A tyrosine on one helix of an archaeal NifU family protein was the landmark of this binding site. Beside it, a second helix offered leucines and other nonpolar side chains, and acidic residues marked the edges. The partner was a 92-residue minibinder. Every complex here was modelled, and every binding outcome is a prediction drawn from those models rather than a measurement.

The target sequence was: MTATMDAQINKALDQVRQYLRVDGGDIQFVSYDAGKGEVAVRLKGHCAGCMHAQATLKNLVEQGLKEMLGEDKIKKVVNVM

The binder began as: SSKDEKEFEKLIKELEKLIKEGDPEKAEKVVEKMEKVAPKKAKEAVEKVKKLIKIWKKQKKEYKGEEGRKILRVPAKILLHILKAKLEAAAQ

Here is the predicted structure of the unmutated complex.
């Protein structure tokens, strides 16, 4: 198993993406900084959940990536414009 | 209609409980009951919730055992977040 960390992160985001797309939202993987353990994502679309609670969704994604990929590799998720 | 509104609110709480417990099969049955008593302005929201529950049920088949439960907690929390937003907006 030699999948890159970028590939693993994007695959993990697919689990969340399926829910967001039902209401017209999406989440884009932007980059991963291995030195900081920092994942950059872009929340997209017009879903009621995305509009009202983008910070909440970002925090849930952060928790999800930590649980799926490990807290030693995932320290923080940031939403970039 | 007041009786239906109270039943709909009860079913929302029951659905929230089942999402937290990780039981998409029972959650799906509760959504079917919600469809029967949903006010007209909540019907579209209930239809979207029904789609979300089907996605969750599919993901649960993909991830089994204790690690599956751990992985599925965050999607279930996102589902619950979307559910509450959609149903609260529709109940307005």
């Amino acid at each position: 198993m030699t999948a890159t960390m970028d590939a693993q992160i994007n695959k993990a985001l697919d689990q969340v993406r399926q829910y967001l797309r039902v209401d017209g939202g999406d989440i884009q993987f932007v980059s991963y900084d291995a030195g900081k353990g920092e994942v950059a994502v872009r929340l997209k679309g017009h879903c009621a959940g995305c509009m009202h609670a983008q910070a909440t969704l970002k925090n849930l994604v952060e928790q999800g990536l930590k649980e799926m990929l490990g807290e030693d590799k995932i320290k923080k998720v940031v939403n970039v414009m | 209609s007041s009786k239906d509104e109270k039943e709909f609110e009860k079913l929302i709480k029951e659905l929230e409980k089942l999402i937290k417990e990780g039981d998409p099969e029972k959650a799906e049955k509760v959504v079917e009951k919600m469809e029967k008593v949903a006010p007209k302005k909540a019907k579209e929201a209930v239809e979207k919730v029904k789609k979300l529950i089907k996605i969750w049920k599919k993901q649960k088949k993909e991830y089994k055992g204790e690690e599956g439960r751990k992985i599925l907690r965050v999607p279930a929390k996102i589902l619950l977040h979307i559910l509450k937003a959609k149903l609260e907006a529709a109940a307005q």

That tyrosine was the target's Y19, approached by the binder's third and fourth helices. The binder's Q59 hydrogen-bonded to Y19 and Q15, its I78 rested on V16 and L60, and its K48 and K86 formed salt bridges with D23. Each step changed binder positions in the parent sequence, the best design so far, and was judged against it.

The first step, E to L at position 62, left the modelled interaction about the same. Neither side chain at this third-helix position kept steady contact with the target, which probably explains why losing the charge mattered little.

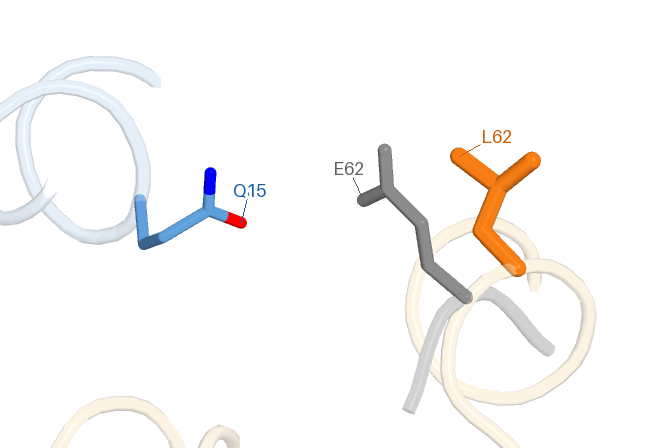
E to L at 62 near the target's Q15, with old side chains gray, new ones orange and target residues blue. Only one of the repeated predictions is pictured each time, with dashes for its possible hydrogen bonds; the description keeps to bonds found in a majority of the models.

Next came K to W at position 51 and L to F at 52, and the modelled interaction became much weaker. Both original residues had leaned on the target's V22, and L52 also on Y19. Two aromatic rings may have crowded that spot, but the variant had no reliable placement to check.

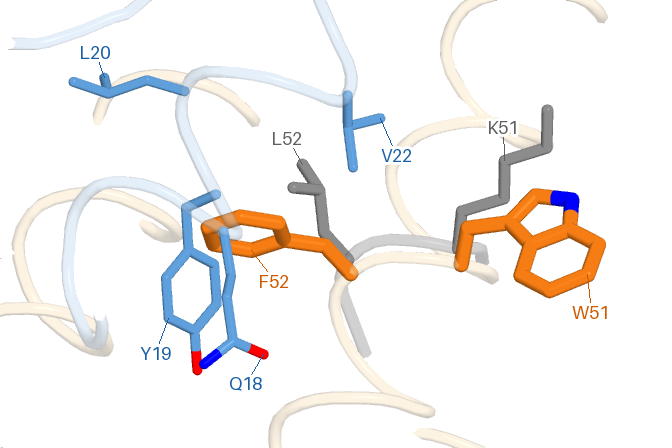
K to W at 51 and L to F at 52, overlaid on the earlier pose, with target Q18, Y19, L20 and V22.

With I to S at position 71, the predicted interaction held level. This fourth-helix isoleucine had only grazed the target's M68, and serine only grazed Q15. The binder's Q59 and Y63 each gave up a hydrogen bond to Q15 without evident cost.

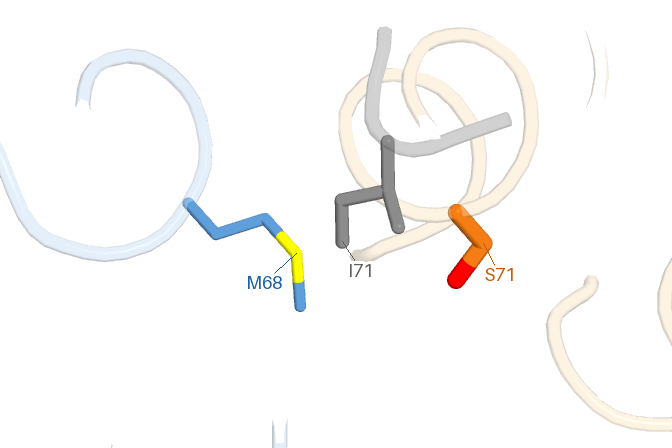
I to S at 71, with target M68.

Combining Q to N at position 59, Y to L at 63 and I to D at 78 weakened the modelled interaction. No dependable pose emerged. The changes shortened one hydrogen-bonding side chain, removed another and put a charge where isoleucine had met the target's V16 and L60; any could have contributed.

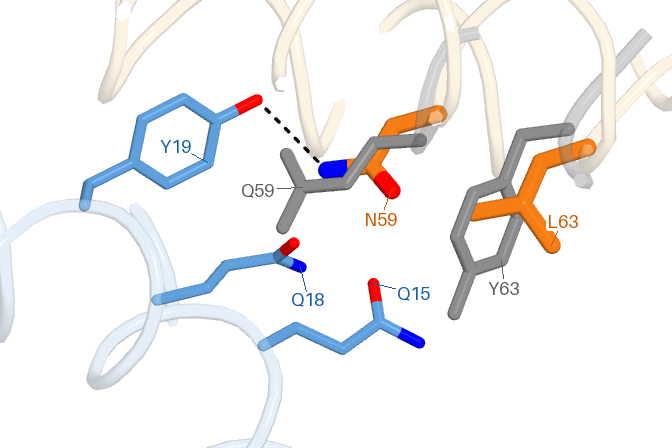
Q to N at 59 and Y to L at 63, with target Q15, Q18 and Y19.

Y to L at position 63, paired with I to R at 78, also gave a weaker modelled interaction. Leucine in the binder's loop could not hydrogen-bond to the target's Q15, while arginine kept L60 but lost V16. A charge probably suited that greasy patch poorly, though the two effects were not separated.

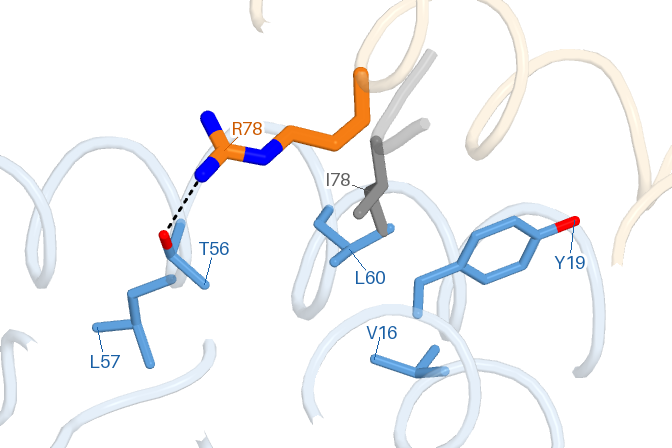
I to R at 78, with target V16, Y19, T56, L57 and L60.

After K to S at position 48, R to M at 73 and I to L at 82, the predicted interaction was essentially unchanged. Serine gave up the salt bridge to the target's D23, methionine lost a glancing contact with E67, and leucine still lay against Y19. That bridge seemed dispensable here.

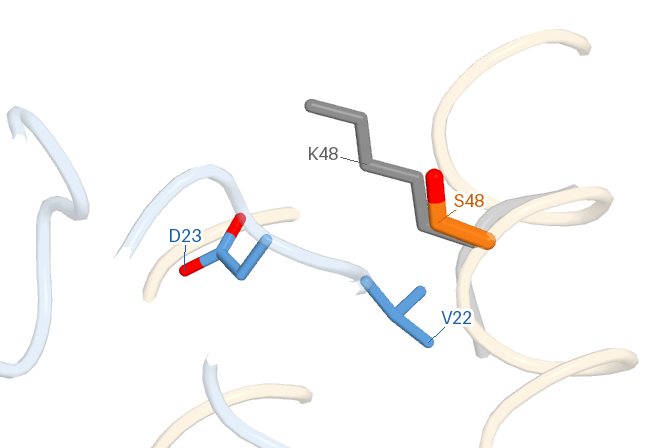
K to S at 48, with target V22 and D23.

H to F at position 81 made the modelled interaction stronger. Histidine had touched the target's T56 and L57; phenylalanine kept both and added A53, plausibly because a nonpolar ring better matched this surface. The binder's I82 also reached the target's L20, and its P75 shifted from Y19 to V16. This became the parent sequence.

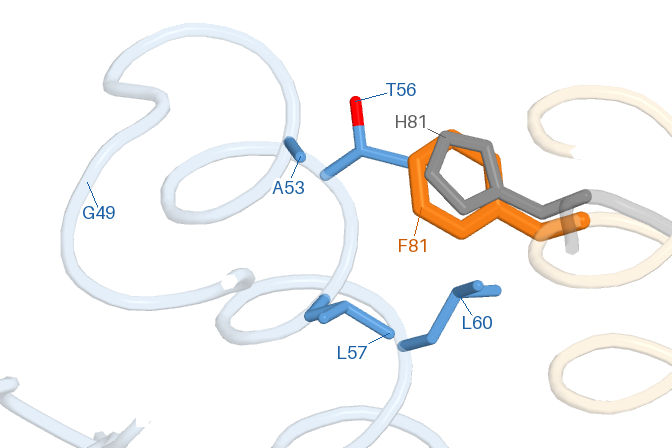
H to F at 81, with target G49, A53, T56, L57 and L60.

R to K at position 73 weakened the predicted interaction. In this parent sequence arginine formed a salt bridge with the target's E67, and lysine did too, so the local contacts offered no explanation. Elsewhere, the binder's P75 and I82 lost their new contacts with the target's V16 and L20.

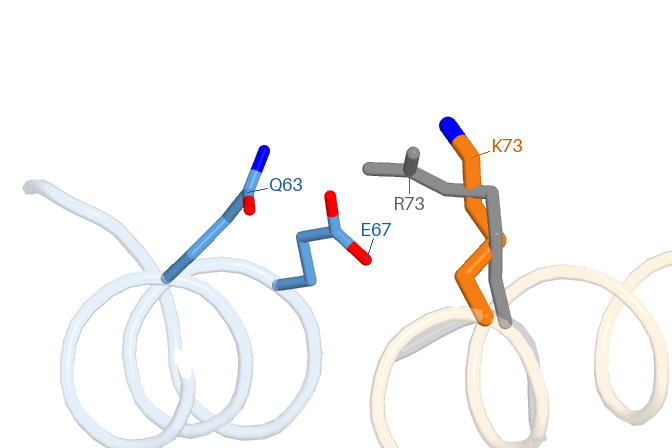
R to K at 73, with target Q63 and E67.

The modelled interaction got far weaker with I to E at position 82. Isoleucine had nestled against the target's Y19 and L20. Glutamate lost that packing and sat close to the target's D23, where like charges would be expected to repel.

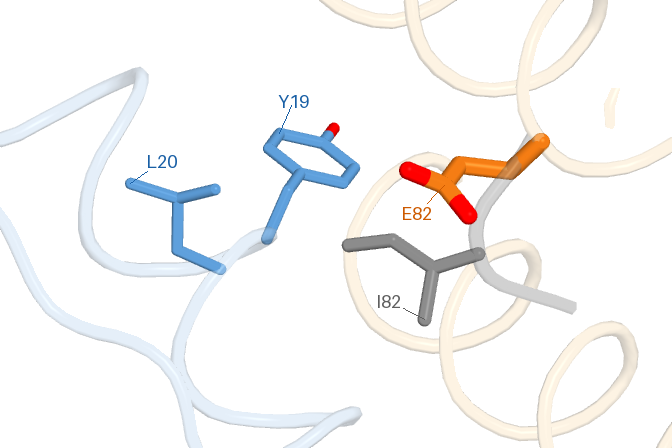
I to E at 82, with target Y19 and L20.

One step brought K to L at position 20, V to T at 49 and P to L at 75, and the modelled interaction grew far stronger. Positions 20 and 49 stayed off the interface. Leucine 75 lay against the target's Q15, whereas proline had touched V16. The binder's I71 gained E67 and M68, and its I78 gained Y19, although W56 loosened from Y19 and both the Y63 hydrogen bond and the R73 salt bridge disappeared. Replacing proline may have helped the fourth helix settle, but that change was never isolated. All three entered the parent sequence.

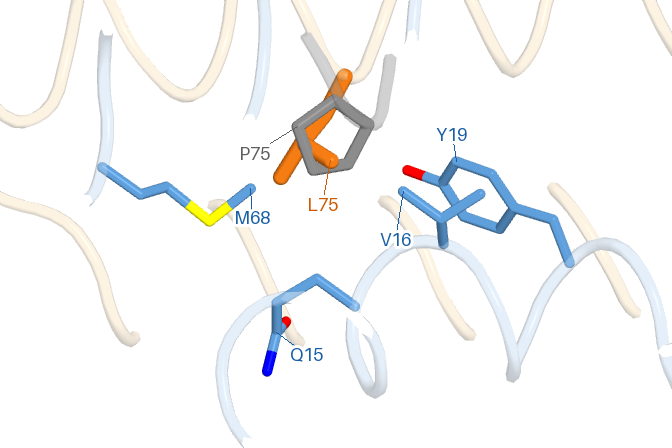
P to L at 75, with target Q15, V16, Y19 and M68.

K to H at position 48, I to D at 55 and F to I at 81 left the predicted interaction much weaker. The complex could not be placed with confidence. Aspartate replacing the isoleucine that covered the target's Q18 and Y19 was one suspect, but contacts with D23 and around L57 were also at stake.

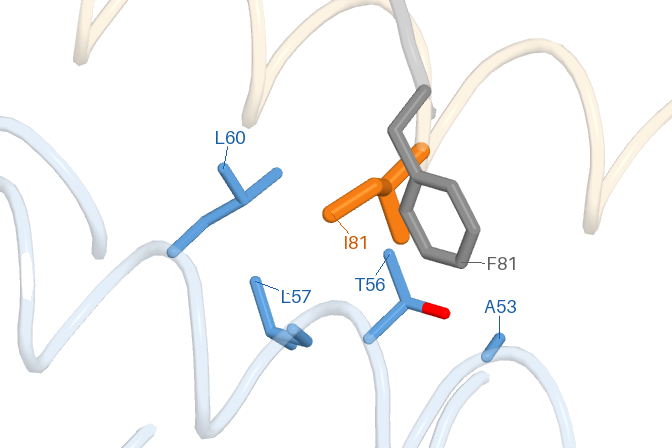
F to I at 81, with target A53, T56, L57 and L60.

W to F at position 56 and F to V at 81 strengthened the modelled interaction. Either ring at 56 only brushed the target's Y19, and valine merely skimmed A53, T56 and L60, where phenylalanine had made full contact. However, the binder's I78 now reached L57 and V61. A smaller neighbor perhaps let it sit deeper, though neither change was tested alone. Both were carried forward.

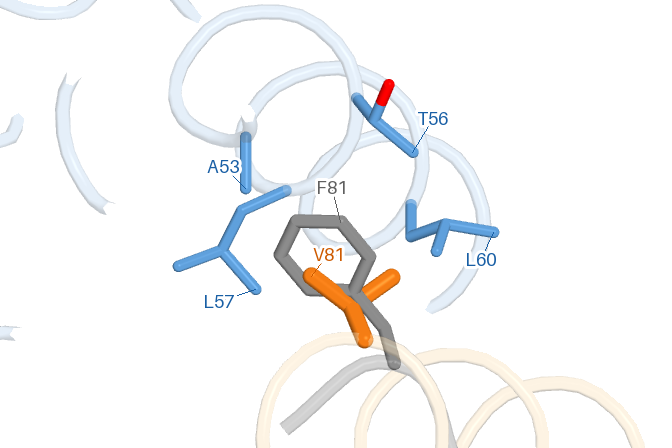
F to V at 81, with target A53, T56, L57 and L60.

With Q to F at position 59, I to V at 71 and L to Y at 75, the predicted interaction weakened sharply. The new rings both touched the target's Q15 and Y19, but glutamine's hydrogen bonds were gone, valine lost the target's E67, and the binder's I78 slipped off V61. Added aromatic contact apparently did not compensate.

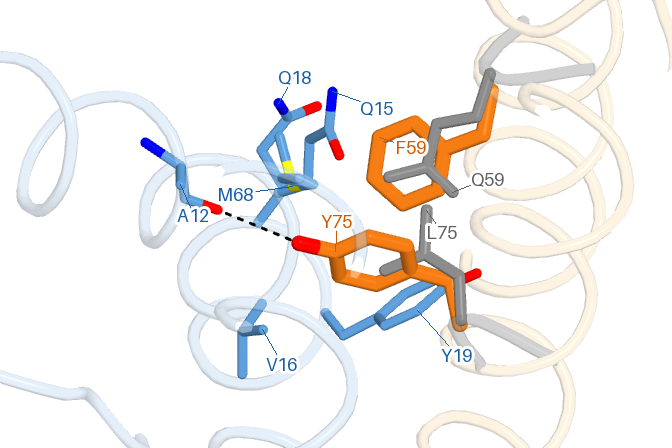
Q to F at 59 and L to Y at 75, with target A12, Q15, V16, Q18, Y19 and M68.

L to H at position 52 made no real difference to the modelled interaction. Histidine retained contact with the target's Y19 and V22 and added a hydrogen bond to the Y19 backbone. That gain may have been offset, since the binder's K48 lost its salt bridge, its I78 left Y19, and its E67 approached the target's own E67.

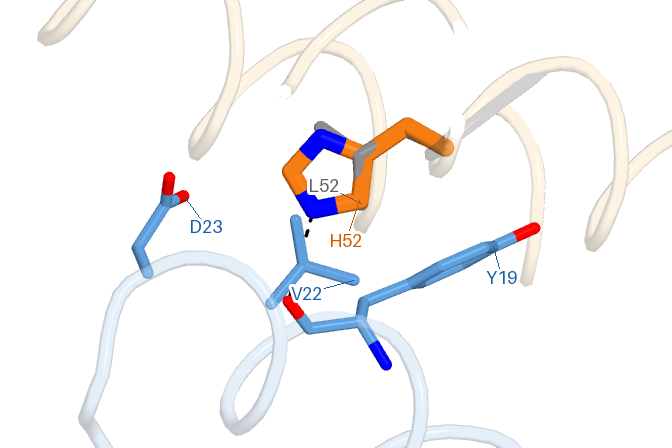
L to H at 52, with target Y19, V22 and D23.

A much weaker modelled interaction followed K to F at position 51 and L to W at 79. The new residues met the same target partners as the old, V22 and Y19 respectively. Yet the binder's I78 lost Y19 and V61, suggesting that the extra bulk disturbed the fit.

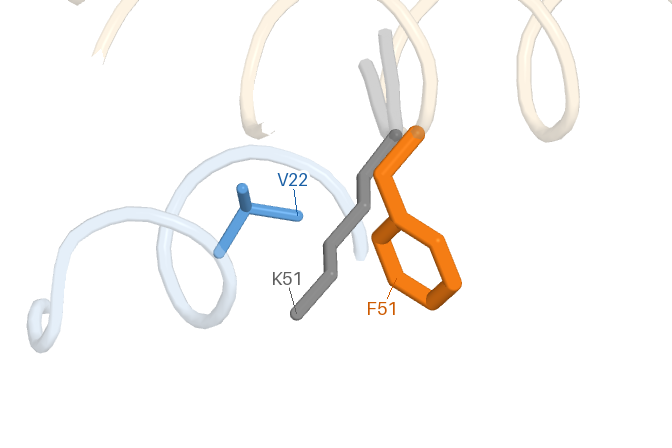
K to F at 51, with target V22.

L to Q at position 52, V to F at 81 and A to K at 85 kept the predicted interaction roughly where it was. Glutamine hydrogen-bonded to the target's D23 and Y19 backbone, phenylalanine covered A53, T56, L57 and L60, and lysine reached A53. Meanwhile the binder's K48 let go of D23 and its K77 of L60, so gains and losses may have cancelled.

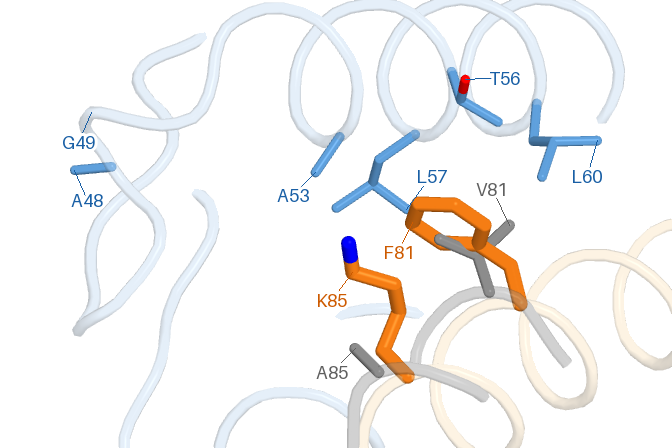
V to F at 81 and A to K at 85, with target A48, G49, A53, T56, L57 and L60.

Q to V at position 59 with K to H at 70 greatly weakened the modelled interaction. Valine, short and nonpolar, could not reproduce glutamine's hydrogen bonds to the target's Q15 and Y19, and histidine scarcely reached E67, where lysine had rested. The binder's I78 also lost Y19.

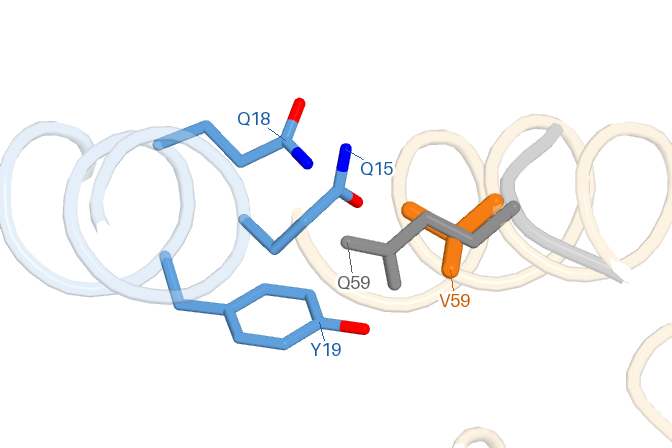
Q to V at 59, with target Q15, Q18 and Y19.

For I to K at position 55 and I to L at 78, the predicted interaction was far weaker. Lysine kept the target's Q18 and Y19 and added V22, but brought a charge beside the ring. Leucine kept V16, L57 and L60 while losing Y19 and V61, hinting that side-chain shape mattered as well as greasiness.

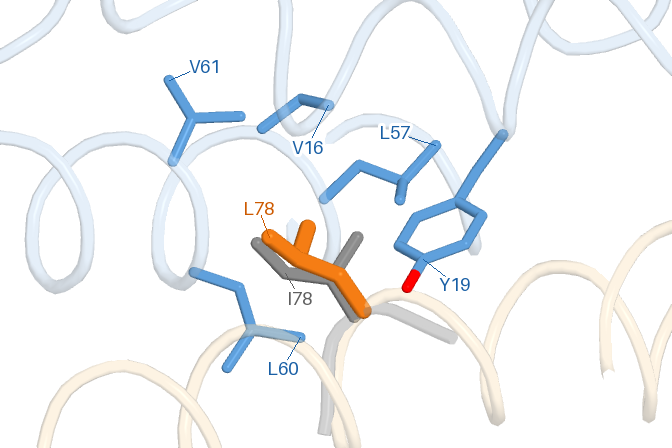
I to L at 78, with target V16, Y19, L57, L60 and V61.

The best design overall was the parent sequence carrying L20, T49, F56, L75 and V81. Its modelled interaction was far stronger than the starting design's, and its interface was predicted with confidence.

Its sequence was: SSKDEKEFEKLIKELEKLILEGDPEKAEKVVEKMEKVAPKKAKEAVEKTKKLIKIFKKQKKEYKGEEGRKILRVLAKILLVILKAKLEAAAQ

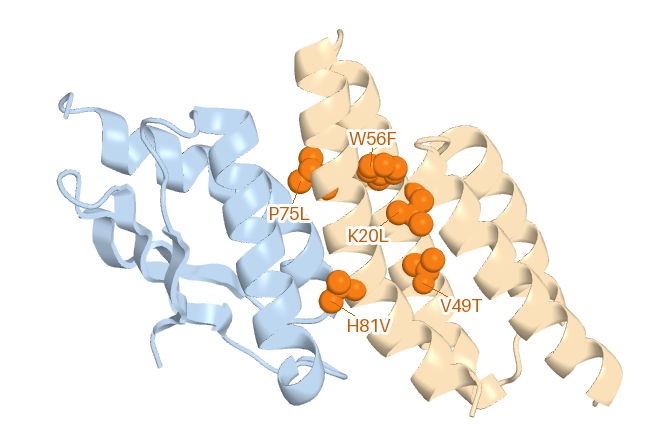
The final complex, with the target pale blue, the binder pale orange and side chains differing from the start as orange spheres.

The predictions favored a binder that surrounded the target's Y19 with aliphatic side chains at 55, 79 and 82, and filled the patch of V16, L57, L60 and V61 with isoleucine at 78. They favored glutamine at 59, hydrogen-bonding to Q15 and Y19; every variant lacking it fared worse, though each carried other changes. The best design also had leucine at 75 against Q15 and a nonpolar residue at 81, where valine could serve. Position 52 accepted polar side chains that reached the Y19 backbone, and lysines at 48 and 86 complemented D23, although the bridge from 48 seemed optional. The clearest thing to avoid was an acid at 82, near D23. Less certainly, because the changes came in groups, the predictions disfavored charges at 55 and 78 and large aromatics at 51 and 79.